# Side-chain replacements in a nanobody against a B box-type domain-containing protein

The binder covers a surface of the target, a B box-type domain-containing protein, that spans a helical face, adjoining strands and nearby loops. This surface mixes aromatic and aliphatic side chains with charged ones. All structures and effects described here come from computation, not experiment.

Target sequence: MIKEEKRTQQISVYHRHCDVCDKEIPKGMLCSRAVCEICGIDLCESCIGFEVNTSGDYREVYCKSCWDIGEQYRPAIHLLESSIDKLYEKWHKECKENNEDEKS

Starting nanobody: DVQLVESGGGVVQPGGSLRLSCVASGYPLSTFTNGWYRQAPGKEREKVAHILITGNTNYADSAKGRFTISRDESKNTVYLQMNSLRPEDTAAYYCRASRIFGESSYWGQGTLVTVSS

Folding the sequences together gives this model.
């Protein structure tokens, strides 16, 4: 979550806080936003449950709660995705074999 | 390997419309979750919309009611129709094809959208 700080010159300074532990999320580095992909809460580095390697341009992270709930689903999801790939490959192989047979 | 090429960006006045296209080669886009993301200067990349294999769609709050993601399987293309554009929509827009949870992700090179009066 984002919290407002007011200073004596009436300038609003906004600070990002971790929604799990309520500690202020540091600004001093090139800090990438860490927001849970499922529930949308802000995370400090120590409260990230899991982070996916997306080639560095987008930070895909999950809070511990959402990640732990997903444990019972992820194996089945990966199996279904693999099955899609296998069916696509089988379809293309059969078409290529058919075209070769018709030309010979 | 999936390769993605975005197009349709440009300069438009506030209230205007643009349609972004993302053409894929190498594999059917409809076998992935397809998404549009954007990155404004000095800001982090954020999700704008996605469309699942089933056709179900989801939108960021900033895009709801103004943007529509759609897919044309015959052209292996994903679209983002952007209406009622605002200056805060100015960003580089990126197409993504991913599996659920993003473990196999492919990104386009981006197309620039500028909304200025």
């Amino acid at each position: 979550m984002i919290k407002e700080e007011k200073r004596t010159q009436q300038i609003s300074v906004y600070h990002r806080h971790c929604d799990v532990c309520d500690k202020e999320i540091p600004k001093g580095m090139l800090c990438s936003r860490a927001v849970c992909e499922i529930c949308g809460i802000d995370l400090c580095e120590s409260c990230i449950g899991f982070e996916v390697n997306t080639s560095g341009d987008y930070r895909e992270v999950y809070c511990k709660s959402c990640w732990d709930i997903g444990e019972q689903y992820r194996p089945a999801i990966h199996l279904l995705e693999s099955s899609i790939d296998k069916l696509y490959e089988k379809w293309h192989k059969e078409c290529k074999e058919n075209n070769e047979d018709e030309k010979s | 390997d999936v390769q993605l090429v975005e197009s349709g960006g440009g300069v438009v006045q506030p209230g205007g419309s643009l349609r972004l296209s993302c053409v894929a080669s190498g594999y059917p886009l409809s076998t992935f979750t397809n998404g549009w993301y954007r990155q404004a200067p000095g800001k982090e990349r954020e999700k704008v919309a996605h469309i699942l294999i089933t056709g179900n769609t989801n939108y960021a709050d900033s895009a709801k009611g103004r943007f529509t993601i759609s897919r044309d399987e015959s052209k292996n293309t994903v679209y983002l129709q952007m209406n009622s554009l605002r200056p805060e929509d100015t960003a580089a827009y990126y197409c993504r094809a991913s599996r659920i949870f993003g473990e196999s992700s492919y990104w386009g090179q981006g197309t620039l959208v500028t909304v200025s009066s």

Numbering is sequential along each chain and follows no antibody scheme. Initially, the binder's CDR1 loop meets target I84, D85 and Y88, while CDR3 reaches from target E60 and Y62 to the helical face. The framework contacts the loops around target R33 and Y58. The starting design is the first lead.

## I to L at position 100, F to L at position 101

With both CDR3 leucines, the binder likely ranks above the current lead. Binder L100 keeps the packing on target I77 and the backbone hydrogen bond to E81, and adds R74 and H78. Position 101 trades target Y62 and R74 for H78. Leucine's shape may seat the loop better against the helix, though neither replacement is tested alone. Both carry forward.

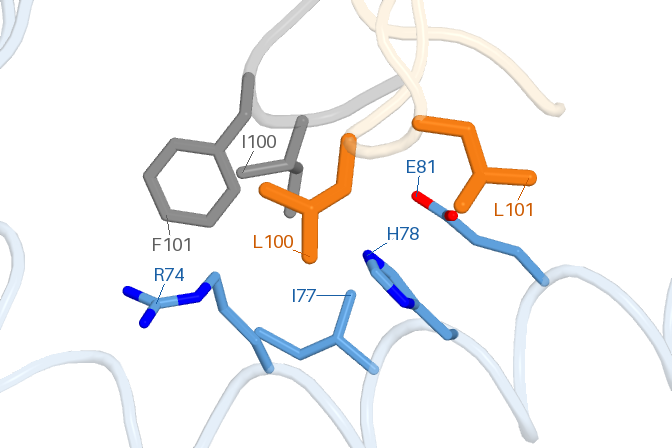
Replacements at 100 and 101, old side chains gray (laid onto the new pose) and new ones orange, with target R74, I77, H78 and E81 in blue. These views use one predicted model apiece and draw its polar contacts as dashes; the discussion ignores those that don't recur across predictions.

## T to F at position 31, S to D at position 105

With F31 and D105, the binder is predicted to grip the target better. In CDR1, the ring extends the threonine's packing on target I84 to Y88, plausibly covering more nonpolar surface. In CDR3, a glancing contact with target T54 becomes a hydrogen bond to the S55 backbone. Binder W107 gains packing on S55 but loses its bond to T54, and binder L101 leaves H78. This variant becomes the lead.

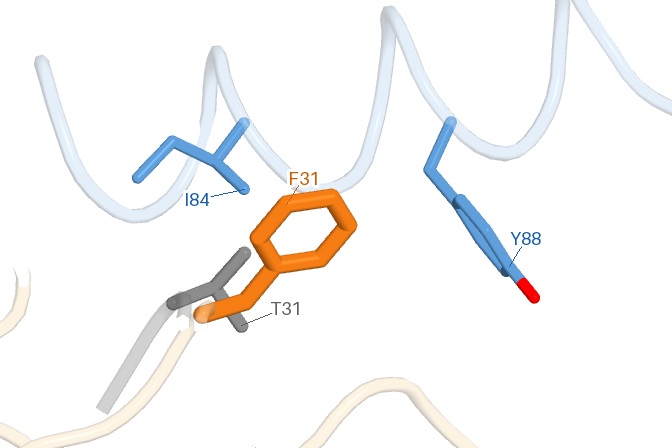
T to F at position 31, with target I84 and Y88.

## R to D at position 99, G to Y at position 102

The computed verdict on this CDR3 pair is much weaker binding. No reliable pose emerges, so the new contacts are unknown. Binder R99 packs on target E81 and pairs with D85, acids that would probably repel an aspartate. Tyrosine may also crowd the spot where glycine grazes target V52.

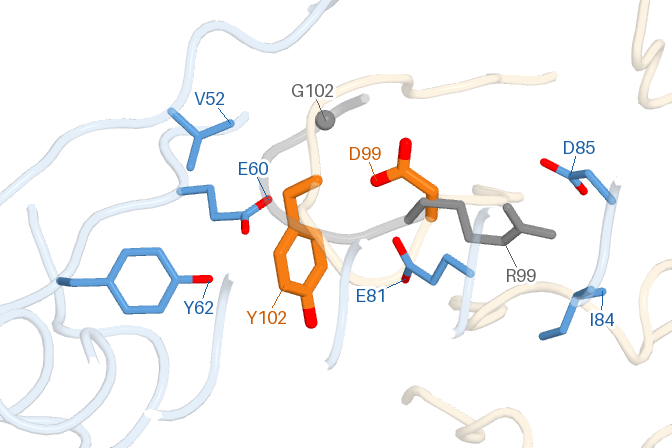
Replacements at 99 and 102, laid onto the earlier pose, near target V52, E81 and D85.

## F to E at position 31, L to F at position 101, E to L at position 103

Predicted binding moves sharply downward with these replacements. The variant has no dependable placement. In the lead, binder F31 rests on target I84 and Y88, L101 on Y62, W67 and R74, and E103 on H78. A glutamate near acidic target D85 is one possible cause among three.

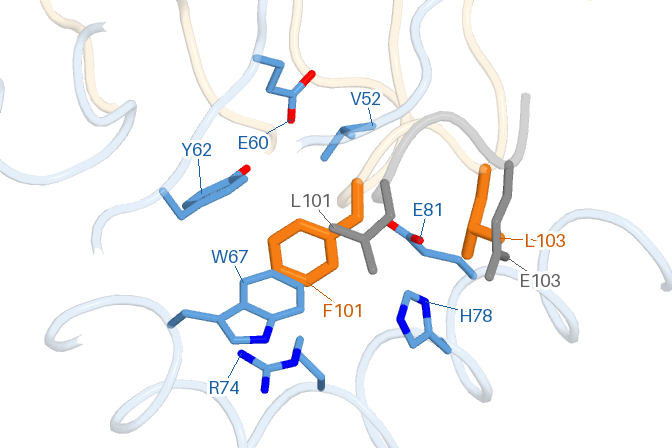
Replacements at 101 and 103, with target Y62, W67, R74 and H78.

## R to N at position 96, L to F at position 101

This pair amounts to a major downgrade in modelled binding. The short, neutral asparagine loses CDR3's salt bridge to target E60 and finds no stable partner. Binder F101 lies on target R74 and H78, away from Y62 and W67, and the pose changes. Either loss could be responsible.

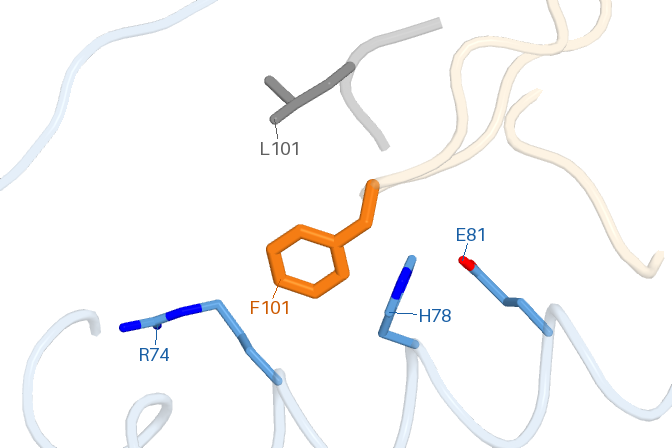
L to F at position 101, the old binder laid onto the new pose, with target R74, H78 and E81.

## F to R at position 31, R to N at position 99

With R31 and N99, the binder likely ranks far below the current lead. Binder R31 forms salt bridges to target D85 and E89 and retains Y88, but gives up I84. Binder N99 only brushes target E81, and both it and binder Y27 lose their links to D85. The new charge pairs apparently cannot offset these losses.

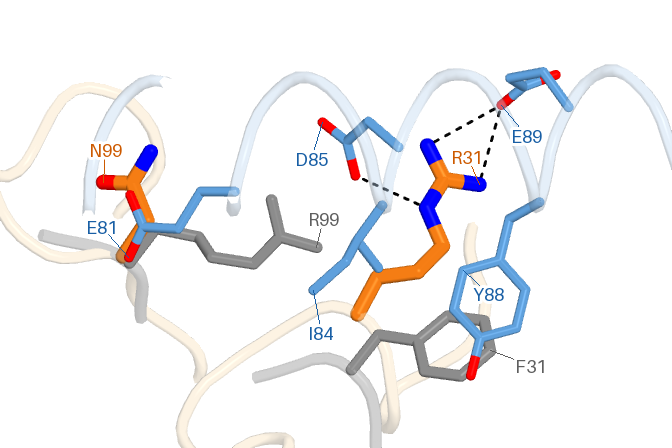
Replacements at 31 and 99, with target E81, I84, D85, Y88 and E89.

## R to Y at position 96, E to N at position 103, D to T at position 105

With these three CDR3 replacements, the binder is expected to hold the target far less well. Its position is uncertain. The old side chains engage target E60, H78 and S55, respectively, and tyrosine cannot reproduce the salt bridge to E60.

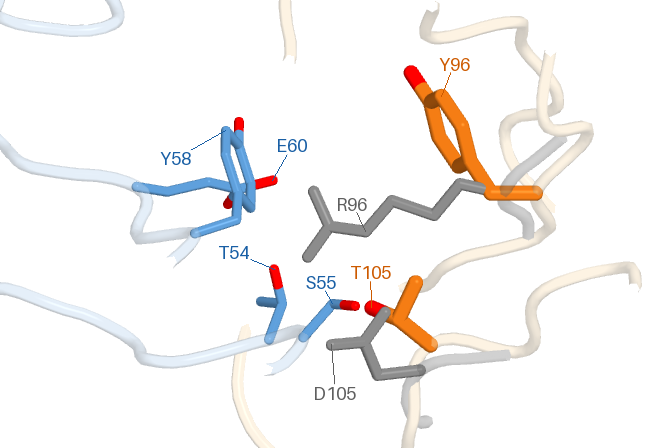
Replacements at 96 and 105, with target T54, S55, Y58 and E60.

## Y to K at position 27, R to L at position 96, L to V at position 100

The computed verdict here is greatly worsened binding. No trustworthy pose results. The binder gives up a tyrosine contacting target D85 and Y88, the arginine paired with E60, and some reach toward R74 and I77. Every variant lacking binder R96 fares badly, suggesting that its charge matters, although each has other changes.

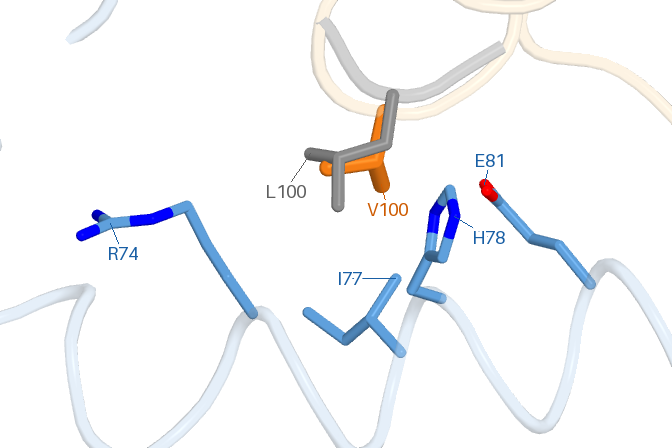
L to V at position 100, with target R74, I77, H78 and E81.

## L to D at position 52, N to H at position 58, G to A at position 102

Predicted binding moves upward with this set. Binder positions 52 and 58, in CDR2, make no lasting target contact before or after. Alanine at 102 lightly touches target T54 and E60 as well as V52, and may stiffen CDR3. Binder R45 and W107 lose packing on target Y58 and S55, respectively. These contacts do not clearly explain the gain. All three replacements carry forward, with binder L101 now on target V52, Y62 and W67.

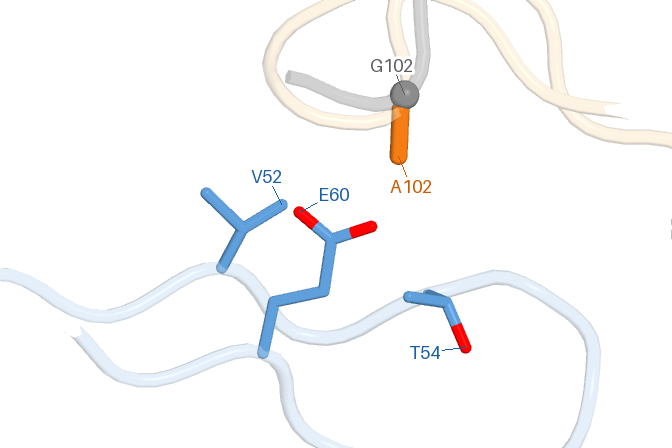
G to A at position 102, with target V52, T54 and E60.

## F to T at position 31, L to F at position 101, A to G at position 102

These three reversions represent a large predicted downgrade. Binder T31 keeps target I84 but loses Y88, and G102 loses its light contacts. Binder F101 leaves target V52, Y62 and W67 for R74, I77, H78 and E81. New hydrogen bonds to target Y88 and the R33 backbone apparently fail to compensate.

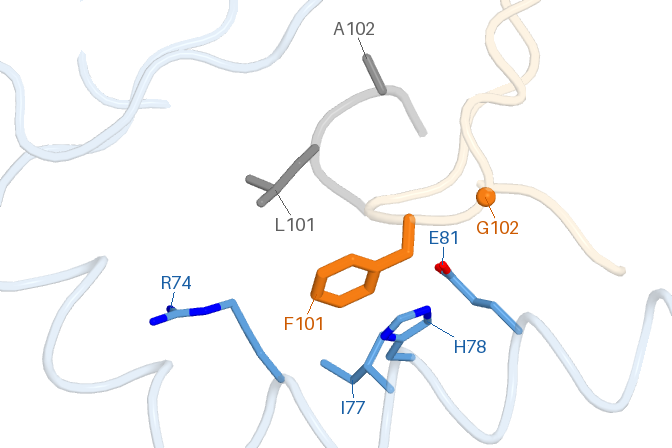
Replacements at 101 and 102, the old binder laid onto the new pose, with target R74, I77, H78 and E81.

## T to V at position 54, L to F at position 101

With V54 and F101, the binder likely falls far below the current lead. Binder position 54, in CDR2, has no steady contact in either form. F101 again moves to the target helix around I77, and binder R45 and D105 lose hydrogen bonds to target G56 and S55. The ring is the likelier cause, perhaps fitting poorly where leucine sits.

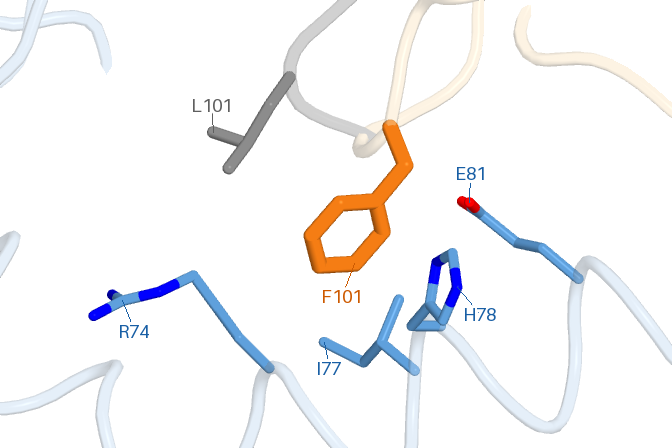
L to F at position 101, the old binder laid onto the new pose, with target R74, I77, H78 and E81.

## P to T at position 28, L to I at position 101

With T28 and I101, the modelled grip is much weaker. CDR1's packing of proline on target Y88 fades to a graze, and isoleucine contacts target H78 instead of V52, Y62 and W67. Isoleucine matches leucine in size, so branching near the backbone may matter, as may the lost proline.

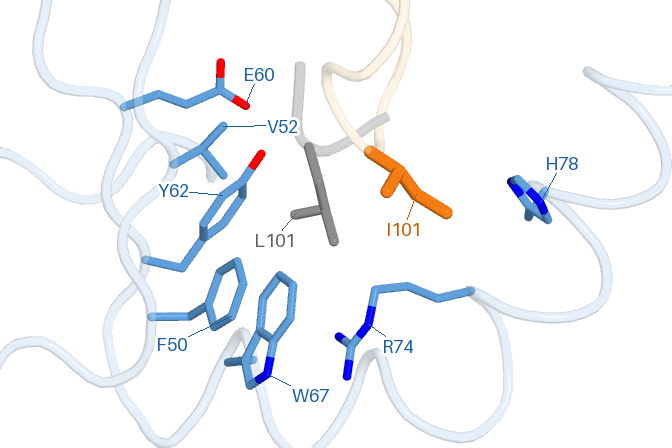
L to I at position 101, with target V52, Y62, W67 and H78.

## Y to H at position 27, L to A at position 101

By computation, binding worsens with this pair. Histidine still packs on target Y88 but lacks tyrosine's hydrogen bond to D85. Alanine only skims target V52, E60 and W67, and seems too small to fill leucine's place.

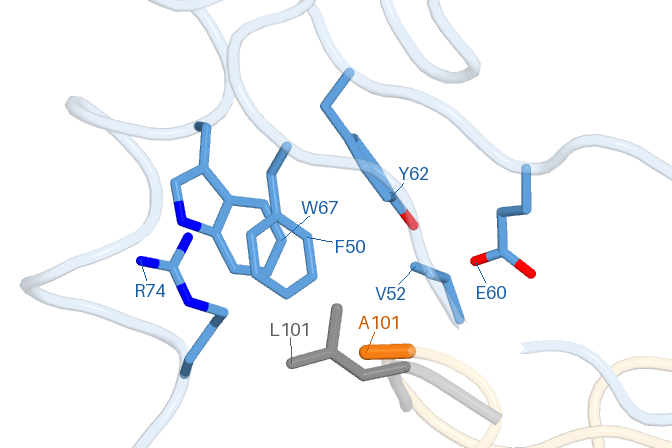
L to A at position 101, with target V52, E60, Y62 and W67.

## R to N at position 99, L to Q at position 101

The predicted direction for this pair is downward. Asparagine keeps the packing on target E81 without the D85 salt bridge. Glutamine retains only target W67 of leucine's three partners, and its polar amide probably suits this hydrophobic patch less well.

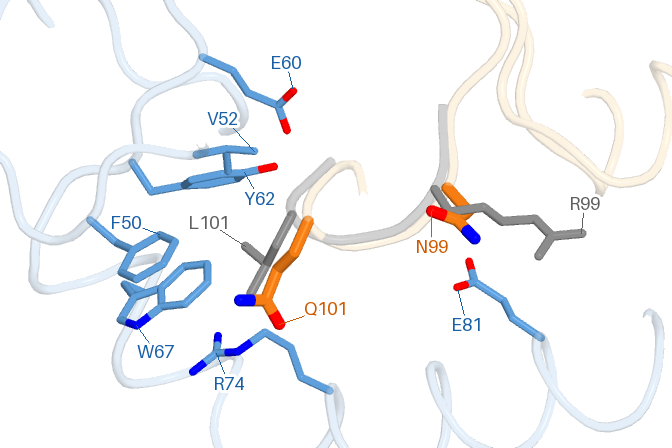
Replacements at 99 and 101, with target V52, Y62, W67 and E81.

## F to L at position 31, L to R at position 101

These replacements are expected to be a downgrade for binding. Binder L31 loses target Y88 and scarcely reaches I84. Binder R101 leaves the hydrophobic patch for target E81 and S82 and pairs with D85. Again, a new salt bridge seems not to repay lost packing.

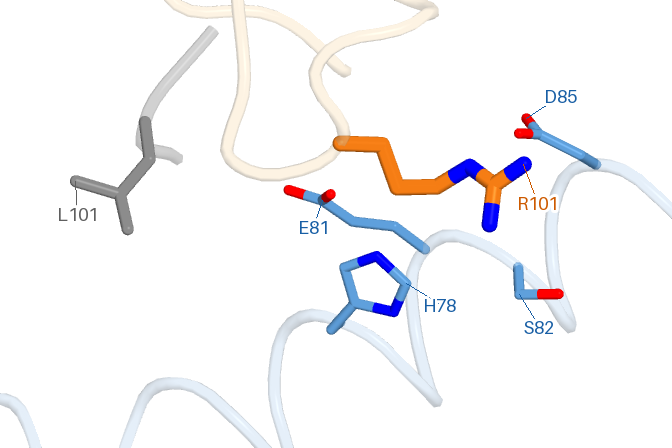
L to R at position 101, the old binder laid onto the new pose, with target H78, E81, S82 and D85.

## L to F at position 100, D to N at position 105

With F100 and N105, the binder likely ranks below the current lead. Phenylalanine keeps leucine's contacts and adds target H78. Asparagine exchanges the hydrogen bonds to target S55 for one to the T54 backbone, while binder R45 rearranges around target D57. Losing the S55 bonds may outweigh the extra packing, but the effects are not separated.

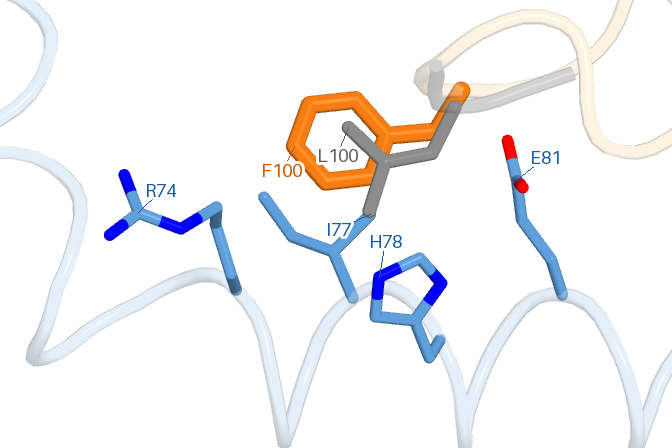
L to F at position 100, with target R74, I77, H78 and E81.

## The resulting design and the target's preferences

The best design carries F31, D52, H58, L100, L101, A102 and D105. It is predicted to bind far better than the start, with a confidently modelled interface.

Final sequence: DVQLVESGGGVVQPGGSLRLSCVASGYPLSFFTNGWYRQAPGKEREKVAHIDITGNTHYADSAKGRFTISRDESKNTVYLQMNSLRPEDTAAYYCRASRLLAESDYWGQGTLVTVSS

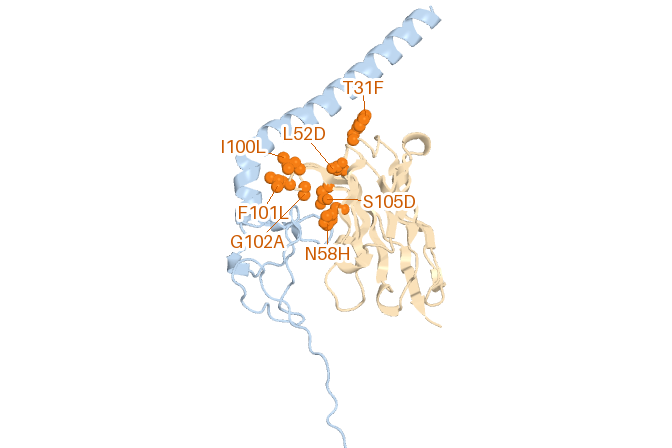
The final complex, target pale blue and binder pale orange, with side chains that differ from the start as orange spheres.

Because replacements come in groups, individual preferences are inferred. The predictions favor binder Y27, P28 and F31 around target Y88, with tyrosine also bonding to D85 and phenylalanine covering I84. They favor arginines at 96 and 99 for target E60 and D85, leucine at 100 against target R74 and I77, and leucine at 101 on target V52, Y62 and W67. A small residue suits position 102, and aspartate at 105 engages target S55. Framework Y37, Q39, E44, R45, K47 and W107 hold the target's loops.

The predictions argue against removing either CDR3 arginine, giving up the ring at 31, or trading hydrophobic packing for new salt bridges. At position 101, they disfavor aromatic, beta-branched, very small and polar side chains in place of leucine.